Mutating a nanobody against a bacterial YdhG-like domain-containing protein

The target is a bacterial YdhG-like domain-containing protein.

Target sequence: MKRRTTGTRRKATSAKANKPKTHDDYLAAVAEDKRAALQKLRQAIKSAAPKAEECVSYQVPTFRLNGRFLVAYGAATNHCAFYPGSTVKALKDELKGYDTGNGTIRFPASKPLPTGLVRKLVRLRIEETG

Starting nanobody, numbered sequentially along the chain: QVQLVESGGGSAQPGGSLRLSCAVSGSFDLLLVMGWFRQAPGKQRELVARIGIFDGSTNYADSVKGRFTISRDNGWNTVYLQSNSLKPEDSAVYYCNVIGESSSPSGAQDYWGQGTQVTVSS

Predicted complex (target, then binder):
Amino acid sequence: MKRRTTGTRRKATSAKANKPKTHDDYLAAVAEDKRAALQKLRQAIKSAAPKAEECVSYQVPTFRLNGRFLVAYGAATNHCAFYPGSTVKALKDELKGYDTGNGTIRFPASKPLPTGLVRKLVRLRIEETG
Amino acid sequence: QVQLVESGGGSAQPGGSLRLSCAVSGSFDLLLVMGWFRQAPGKQRELVARIGIFDGSTNYADSVKGRFTISRDNGWNTVYLQSNSLKPEDSAVYYCNVIGESSSPSGAQDYWGQGTQVTVSS
Repeated sequence: MKRRTTGTRRKATSAKANKPKTHDDYLAAVAEDKRAALQKLRQAIKSAAPKAEECVSYQVPTFRLNGRFLVAYGAATNHCAFYPGSTVKALKDELKGYDTGNGTIRFPASKPLPTGLVRKLVRLRIEETG
Repeated sequence: QVQLVESGGGSAQPGGSLRLSCAVSGSFDLLLVMGWFRQAPGKQRELVARIGIFDGSTNYADSVKGRFTISRDNGWNTVYLQSNSLKPEDSAVYYCNVIGESSSPSGAQDYWGQGTQVTVSS
């Protein structure tokens, strides 16, 4: 496997060597509109879970609390996604009208998830794992 | 607990088709990837096809491109492998694979089904 190490913060010049190690690295590679929406999501998560640790799991930016998976987020070709897990089902009524399924909320970059909703989902997730 | 149950295997003639299914039960906090691997006697297990929940992207082994199609239901409870234009060299045990995080503190893990036999007559 060949590594790439060129550019700002040593952007890779070869395939597969440039896996993101941080949320900042991941977001730097995301299209600008999605990056802005996901940074807003990231900050909402951090405000609700200030003790959670950022990591990247299978190239997906994740948050862990006390070593356990808490929530994750990411970008797809045509949308952004928030992975609050089982709390999607717990808040089904408030999530009416959102594109949800299998512990995931999908949203376009032009319509970021409301900060209050994100914080509520994260706080419920903390209670589930606490 | 997570369970993966394959079905749809069996015997086929060369040029025939089989549709493999994998029912995923249990809960994941984060589902990342679903896929199919296969292993013929005396050979290493090899990737056949996979689909990422995150971006919907698919990846196929060169040996099956154009003949096999991976898909899933809308809820990601079932992953399928439509296997067309079957050849004797496709004979193998086919394993469903899921990568995800559950309630366990051990991080993302591979989960495997027990396998389903596909036999294409020579």

All structures and outcomes below are model predictions, and none has been checked in an experiment.

The first candidate carried L31F in CDR1, and predicted affinity was essentially unchanged. Neither leucine nor phenylalanine kept up any contact with the target, so the larger side chain apparently had little to work with. The starting design remained the current lead.

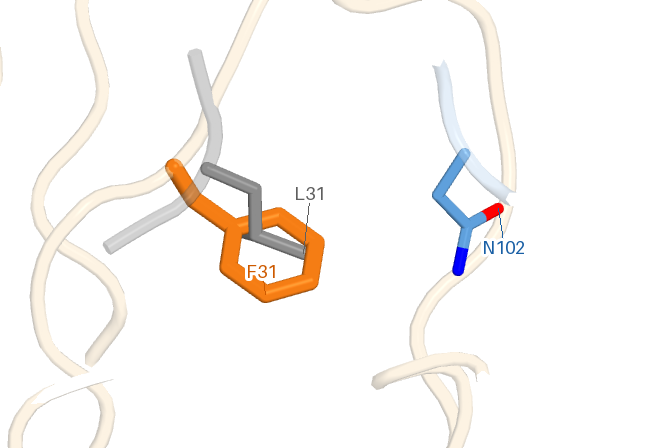
L31F near target N102, with the old side chain in gray, the new one in orange and target residues in blue. Dashes in these pictures mark polar contacts in a single prediction; only those that persist from model to model count as bonds in the text.

With F54G in CDR2, predicted affinity rose sharply. The phenylalanine had rested against target G74, A75 and Y83, whereas the glycine only grazed target Y26, Q59, V60 and A75, and the nanobody shifted its pose. Giving up an aromatic contact usually sounds costly, but the ring may have been holding the binder out of a better fit. Glycine also allows backbone angles that other residues find difficult. This candidate became the current lead.

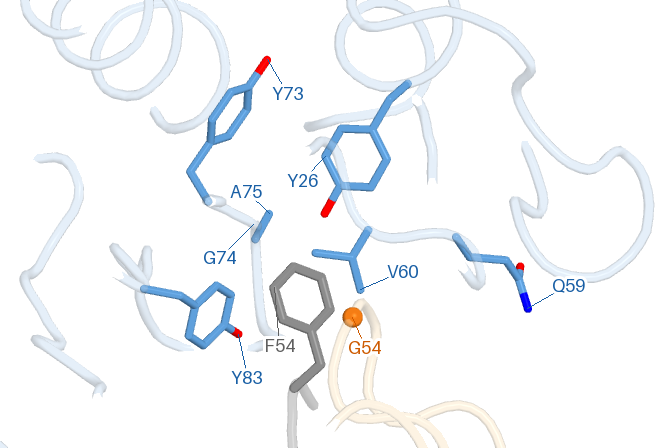
F54G with target Y26, Q59, V60, A75 and Y83.

Combining L30N in CDR1 with E101V and S103N in CDR3 made predicted binding much weaker. Binder L30 had lain against target F69 and Y83. Binder E101 had made a hydrogen bond to target S57, a salt bridge to R64 and contact with F69, while the backbone of binder S103 had bonded to target R68. The variant could not be placed reliably, so there were no new contacts to compare. Putting a polar group against aromatic rings and removing a paired charge could both have hurt.

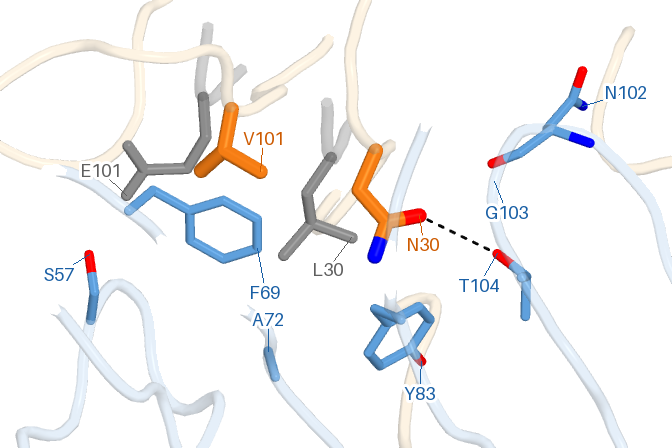
L30N and E101V with target S57, F69, A72 and Y83.

The next candidate, L30F with N59S in CDR2 and G107R in CDR3, was far inferior by the score. It too lacked a trustworthy pose. In the current lead, binder N59 had no lasting contact and G107 just brushed target R64. An arginine there might repel R64, and phenylalanine might be too bulky for the leucine's place against target F69 and Y83, but the candidate did not separate these possibilities.

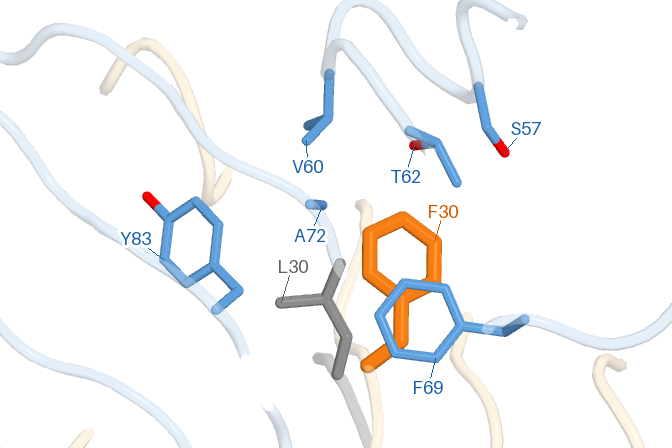
L30F, overlaid on the earlier design's pose, with target V60, F69, A72 and Y83.

Predicted affinity fell with the CDR3 mutations E101Q, S102M and S104I. Glutamine still leaned on target F69 but lost the links to S57 and R64. The two serines had lightly touched target F69 and R68, respectively, and their hydrophobic replacements found no stable partner. As the pose moved, binder L32 also left target V60, and binder P105 left target R68. Glutamine is nearly the shape of glutamate, which makes the missing charge a suspect, though it was not changed alone.

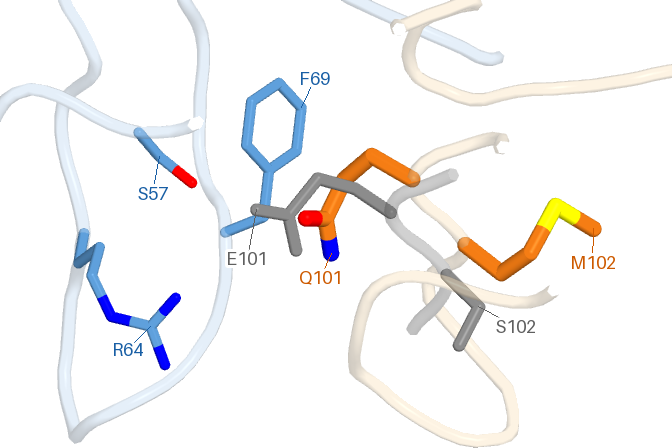
E101Q and S102M with target S57, R64 and F69.

For D29S in CDR1 together with S102L, the predicted effect was strongly negative. No dependable pose emerged. Binder D29 had sat against target F69 and formed a salt bridge with R125, while binder S102 had only skimmed F69. Serine cannot supply that negative charge, which is a plausible cause, although the leucine may have contributed.

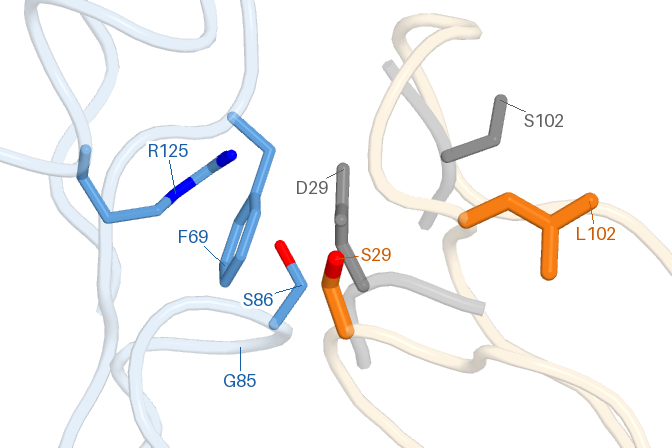
D29S and S102L with target F69, G85, S86 and R125.

P105M and D110S, both in CDR3, gave stronger predicted binding. The proline had pressed against target R68, while methionine made only glancing contact with G67, R68 and F69. Position 110 stayed clear of the target either way. The gains appeared nearby: binder S103 now touched target T129, and the backbone of binder S104 formed a hydrogen bond to target R68. Removing the rigid proline may have let the loop settle, but the credit belongs to the pair. Both mutations went into the current lead.

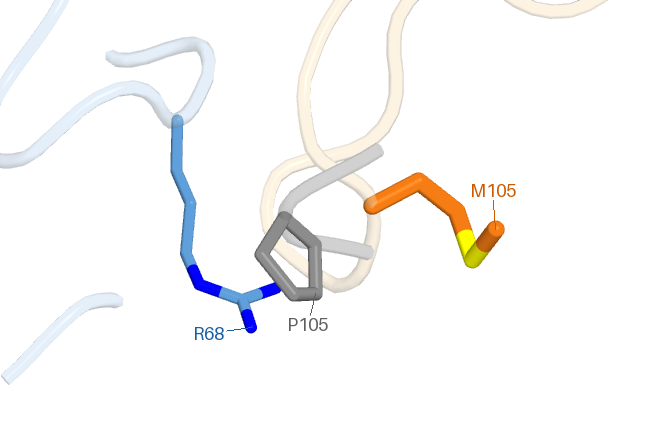
P105M with target R68.

E101I on its own lowered predicted affinity by a wide margin. Isoleucine kept the contact with target F69 but could form neither the hydrogen bond to S57 nor the salt bridge to R64. The pose shifted, binder S103 and S104 both lost their backbone bonds to target R68, and S103 came away from target T129. This suggests that the glutamate's polar interactions helped hold the neighboring stretch of CDR3 in place.

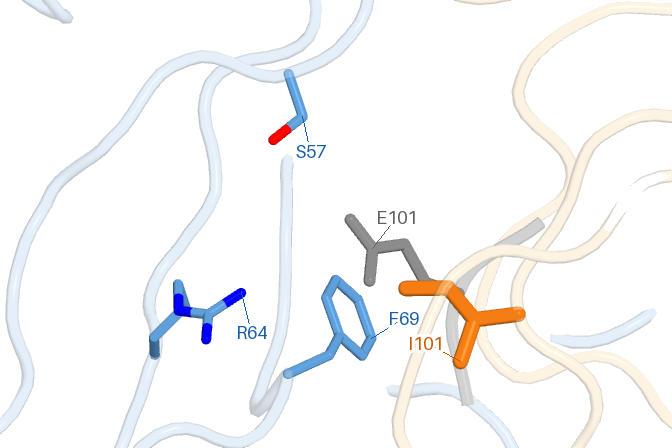
E101I with target S57, R64 and F69.

A candidate with G52R and D55K in CDR2 and G100L in CDR3 was superior by the score. Binder G52 had made no regular contact, and the arginine reached target Q59. Binder D55 had only grazed target Q59, while the lysine lay against A76. Position 100 had no steady partner before or after. Neither new charge made a salt bridge, so any benefit from these two may have come from long side chains reaching the target's loops. All three mutations were carried forward in the current lead, with their individual shares unknown.

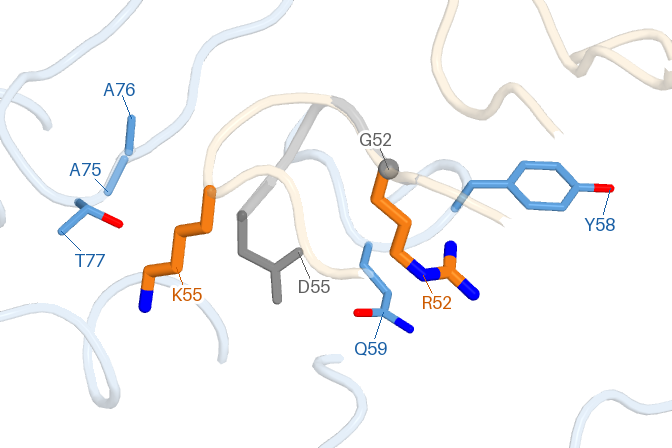
D55K and G52R with target Y58, Q59 and A76, the previous binder superimposed on the variant's pose.

Predicted affinity was lower with the single mutation D29I. The salt bridge to target R125 disappeared, the contact with F69 became marginal, and binder S103 lost touch with target T129. A hydrophobic residue might have seemed a good neighbor for F69, but this result, like the earlier candidate containing D29S, pointed to the value of an acid facing R125.

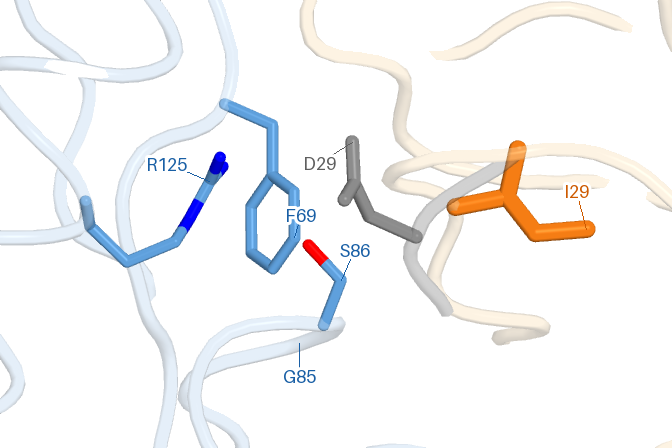
D29I with target F69, G85, S86 and R125.

R52Y, G54S and S103P together weakened predicted binding. Tyrosine kept the arginine's contact with target Q59 and added Y58. Position 54 traded faint contacts with target A75, A76 and Y83 for equally faint ones with Y26 and V60. Proline, which has no backbone NH and restricts loop shape, lost the serine's bond to target R68 and its contact with T129. In the shifted pose, binder K55 also left target A76, and binder S104 stopped bonding to R68. Disruption around R68 may have outweighed whatever the tyrosine offered.

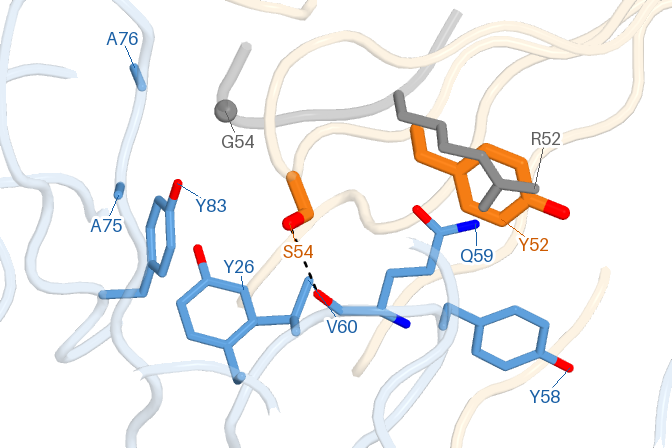
G54S and R52Y with target Y26, Y58, Q59, V60, A75, A76 and Y83.

The CDR3 pair S102R and Y111N left predicted affinity about level. Arginine brushed target F69 just as serine had, and position 111 stayed off the interface. A backbone hydrogen bond from binder framework residue G75 to target N102 was lost without apparent cost. Both mutated positions seemed peripheral, and the current lead was kept.

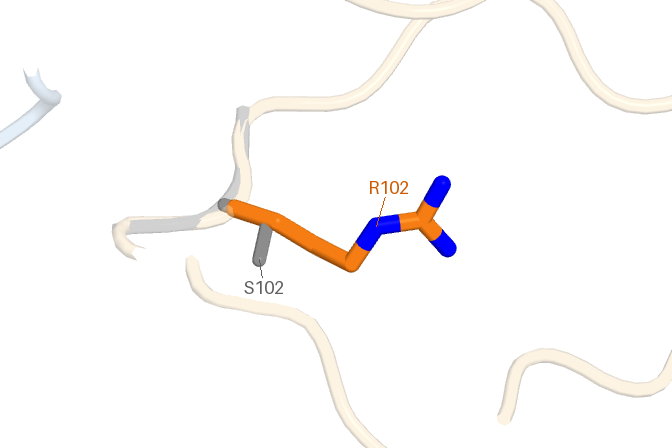
S102R, with no target residue close enough to be drawn.

E101V, this time alone, had a negative predicted effect. Like isoleucine, valine touched target F69 but gave up S57 and R64, and the bond between binder G75 and target N102 also went. Binder D29 picked up contact with target G85 and hydrogen bonds to S86, including its backbone. These gains apparently did not make up for the missing glutamate.

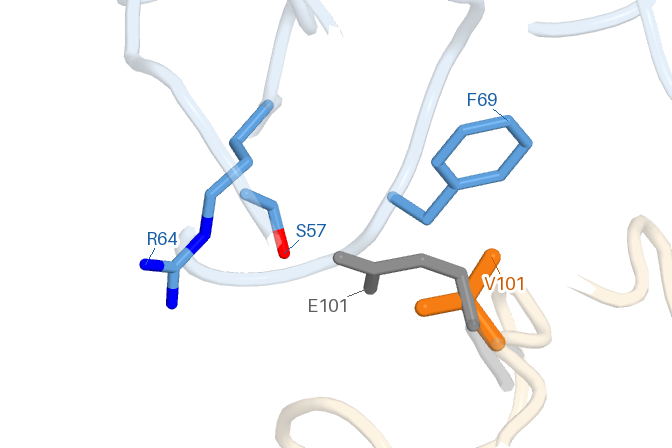
E101V with target S57, R64 and F69.

With L32Y in CDR1, predicted binding was neither clearly stronger nor weaker. Tyrosine retained the leucine's contacts with target Y58 and V60 and extended to S57 and T62, while binder S106 gained a hydrogen bond to the backbone of target G67. Against that, binder E101 lost its bond to target S57, G75 its bond to target N102, and S103 its contact with target T129. The gains and losses may have canceled, and the current lead kept its leucine.

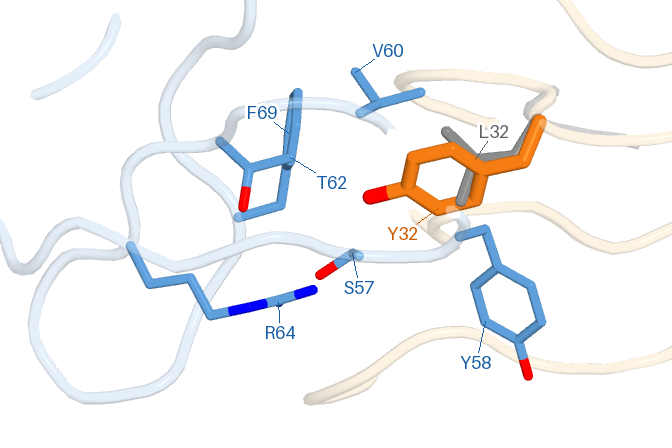
L32Y with target S57, Y58, V60 and T62.

Predicted affinity dropped with E101Y. The ring met target F69, but its hydroxyl did not replace the glutamate's interactions with S57 and R64. The pose moved, bringing binder F28 against target N102 while separating binder L32, G75 and S103 from target V60, N102 and T129, respectively. Once again, contact with F69 alone seemed insufficient.

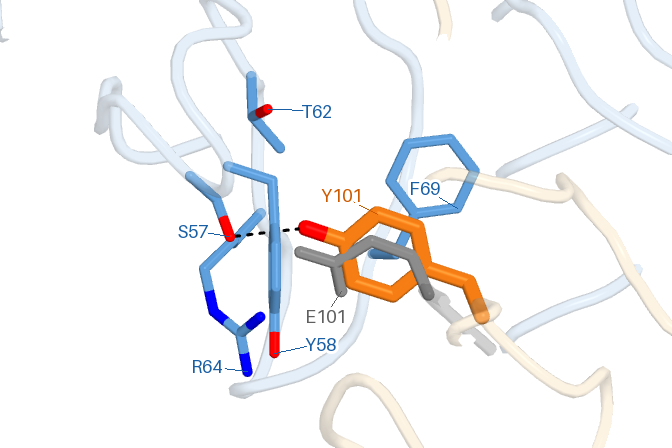
E101Y with target S57, Y58, T62, R64 and F69.

The best design overall carried G52R, F54G, D55K, G100L, P105M and D110S. Its predicted affinity was much higher than that of the starting nanobody, and its interface was modelled with confidence.

Final sequence: QVQLVESGGGSAQPGGSLRLSCAVSGSFDLLLVMGWFRQAPGKQRELVARIRIGKGSTNYADSVKGRFTISRDNGWNTVYLQSNSLKPEDSAVYYCNVILESSSMSGAQSYWGQGTQVTVSS

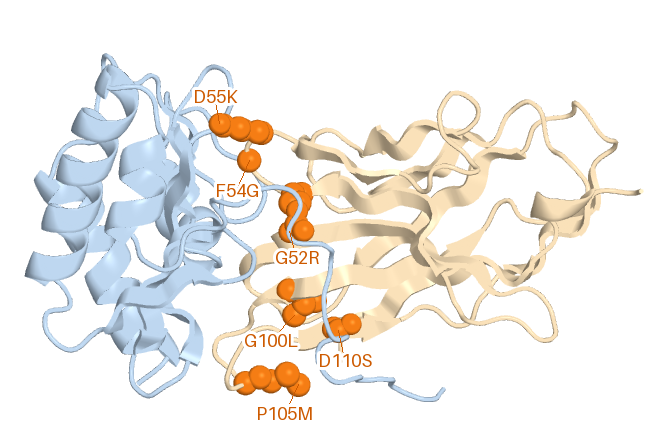
The whole final complex, with the target in pale blue, the binder in pale orange and side chains that differ from the start as orange spheres.

For this target, the predictions favor two acidic binder residues beside target F69: E101, pairing with target R64 and S57, and D29, pairing with target R125. Every candidate that replaced either one had weaker predicted binding. The favored design also had nonpolar contacts from binder L30 to target F69 and Y83, I53 to Y83, L32 to Y58 and V60, and V33, I99 and A108 to Y58. Tyrosine was tolerated at position 32, while position 30 was only changed alongside other mutations, so leucine remains the cautious choice there.

In CDR2, the predictions favor glycine over a bulky ring at 54 and, with less certainty, long side chains at 52 and 55 that reach target Q59 and A76. In CDR3, they favor a loop that lets the backbone of 103 and 104 bond to target R68, which argues tentatively against proline at 103 or 105. Above all, they discourage trading either salt bridge for a hydrophobic side chain.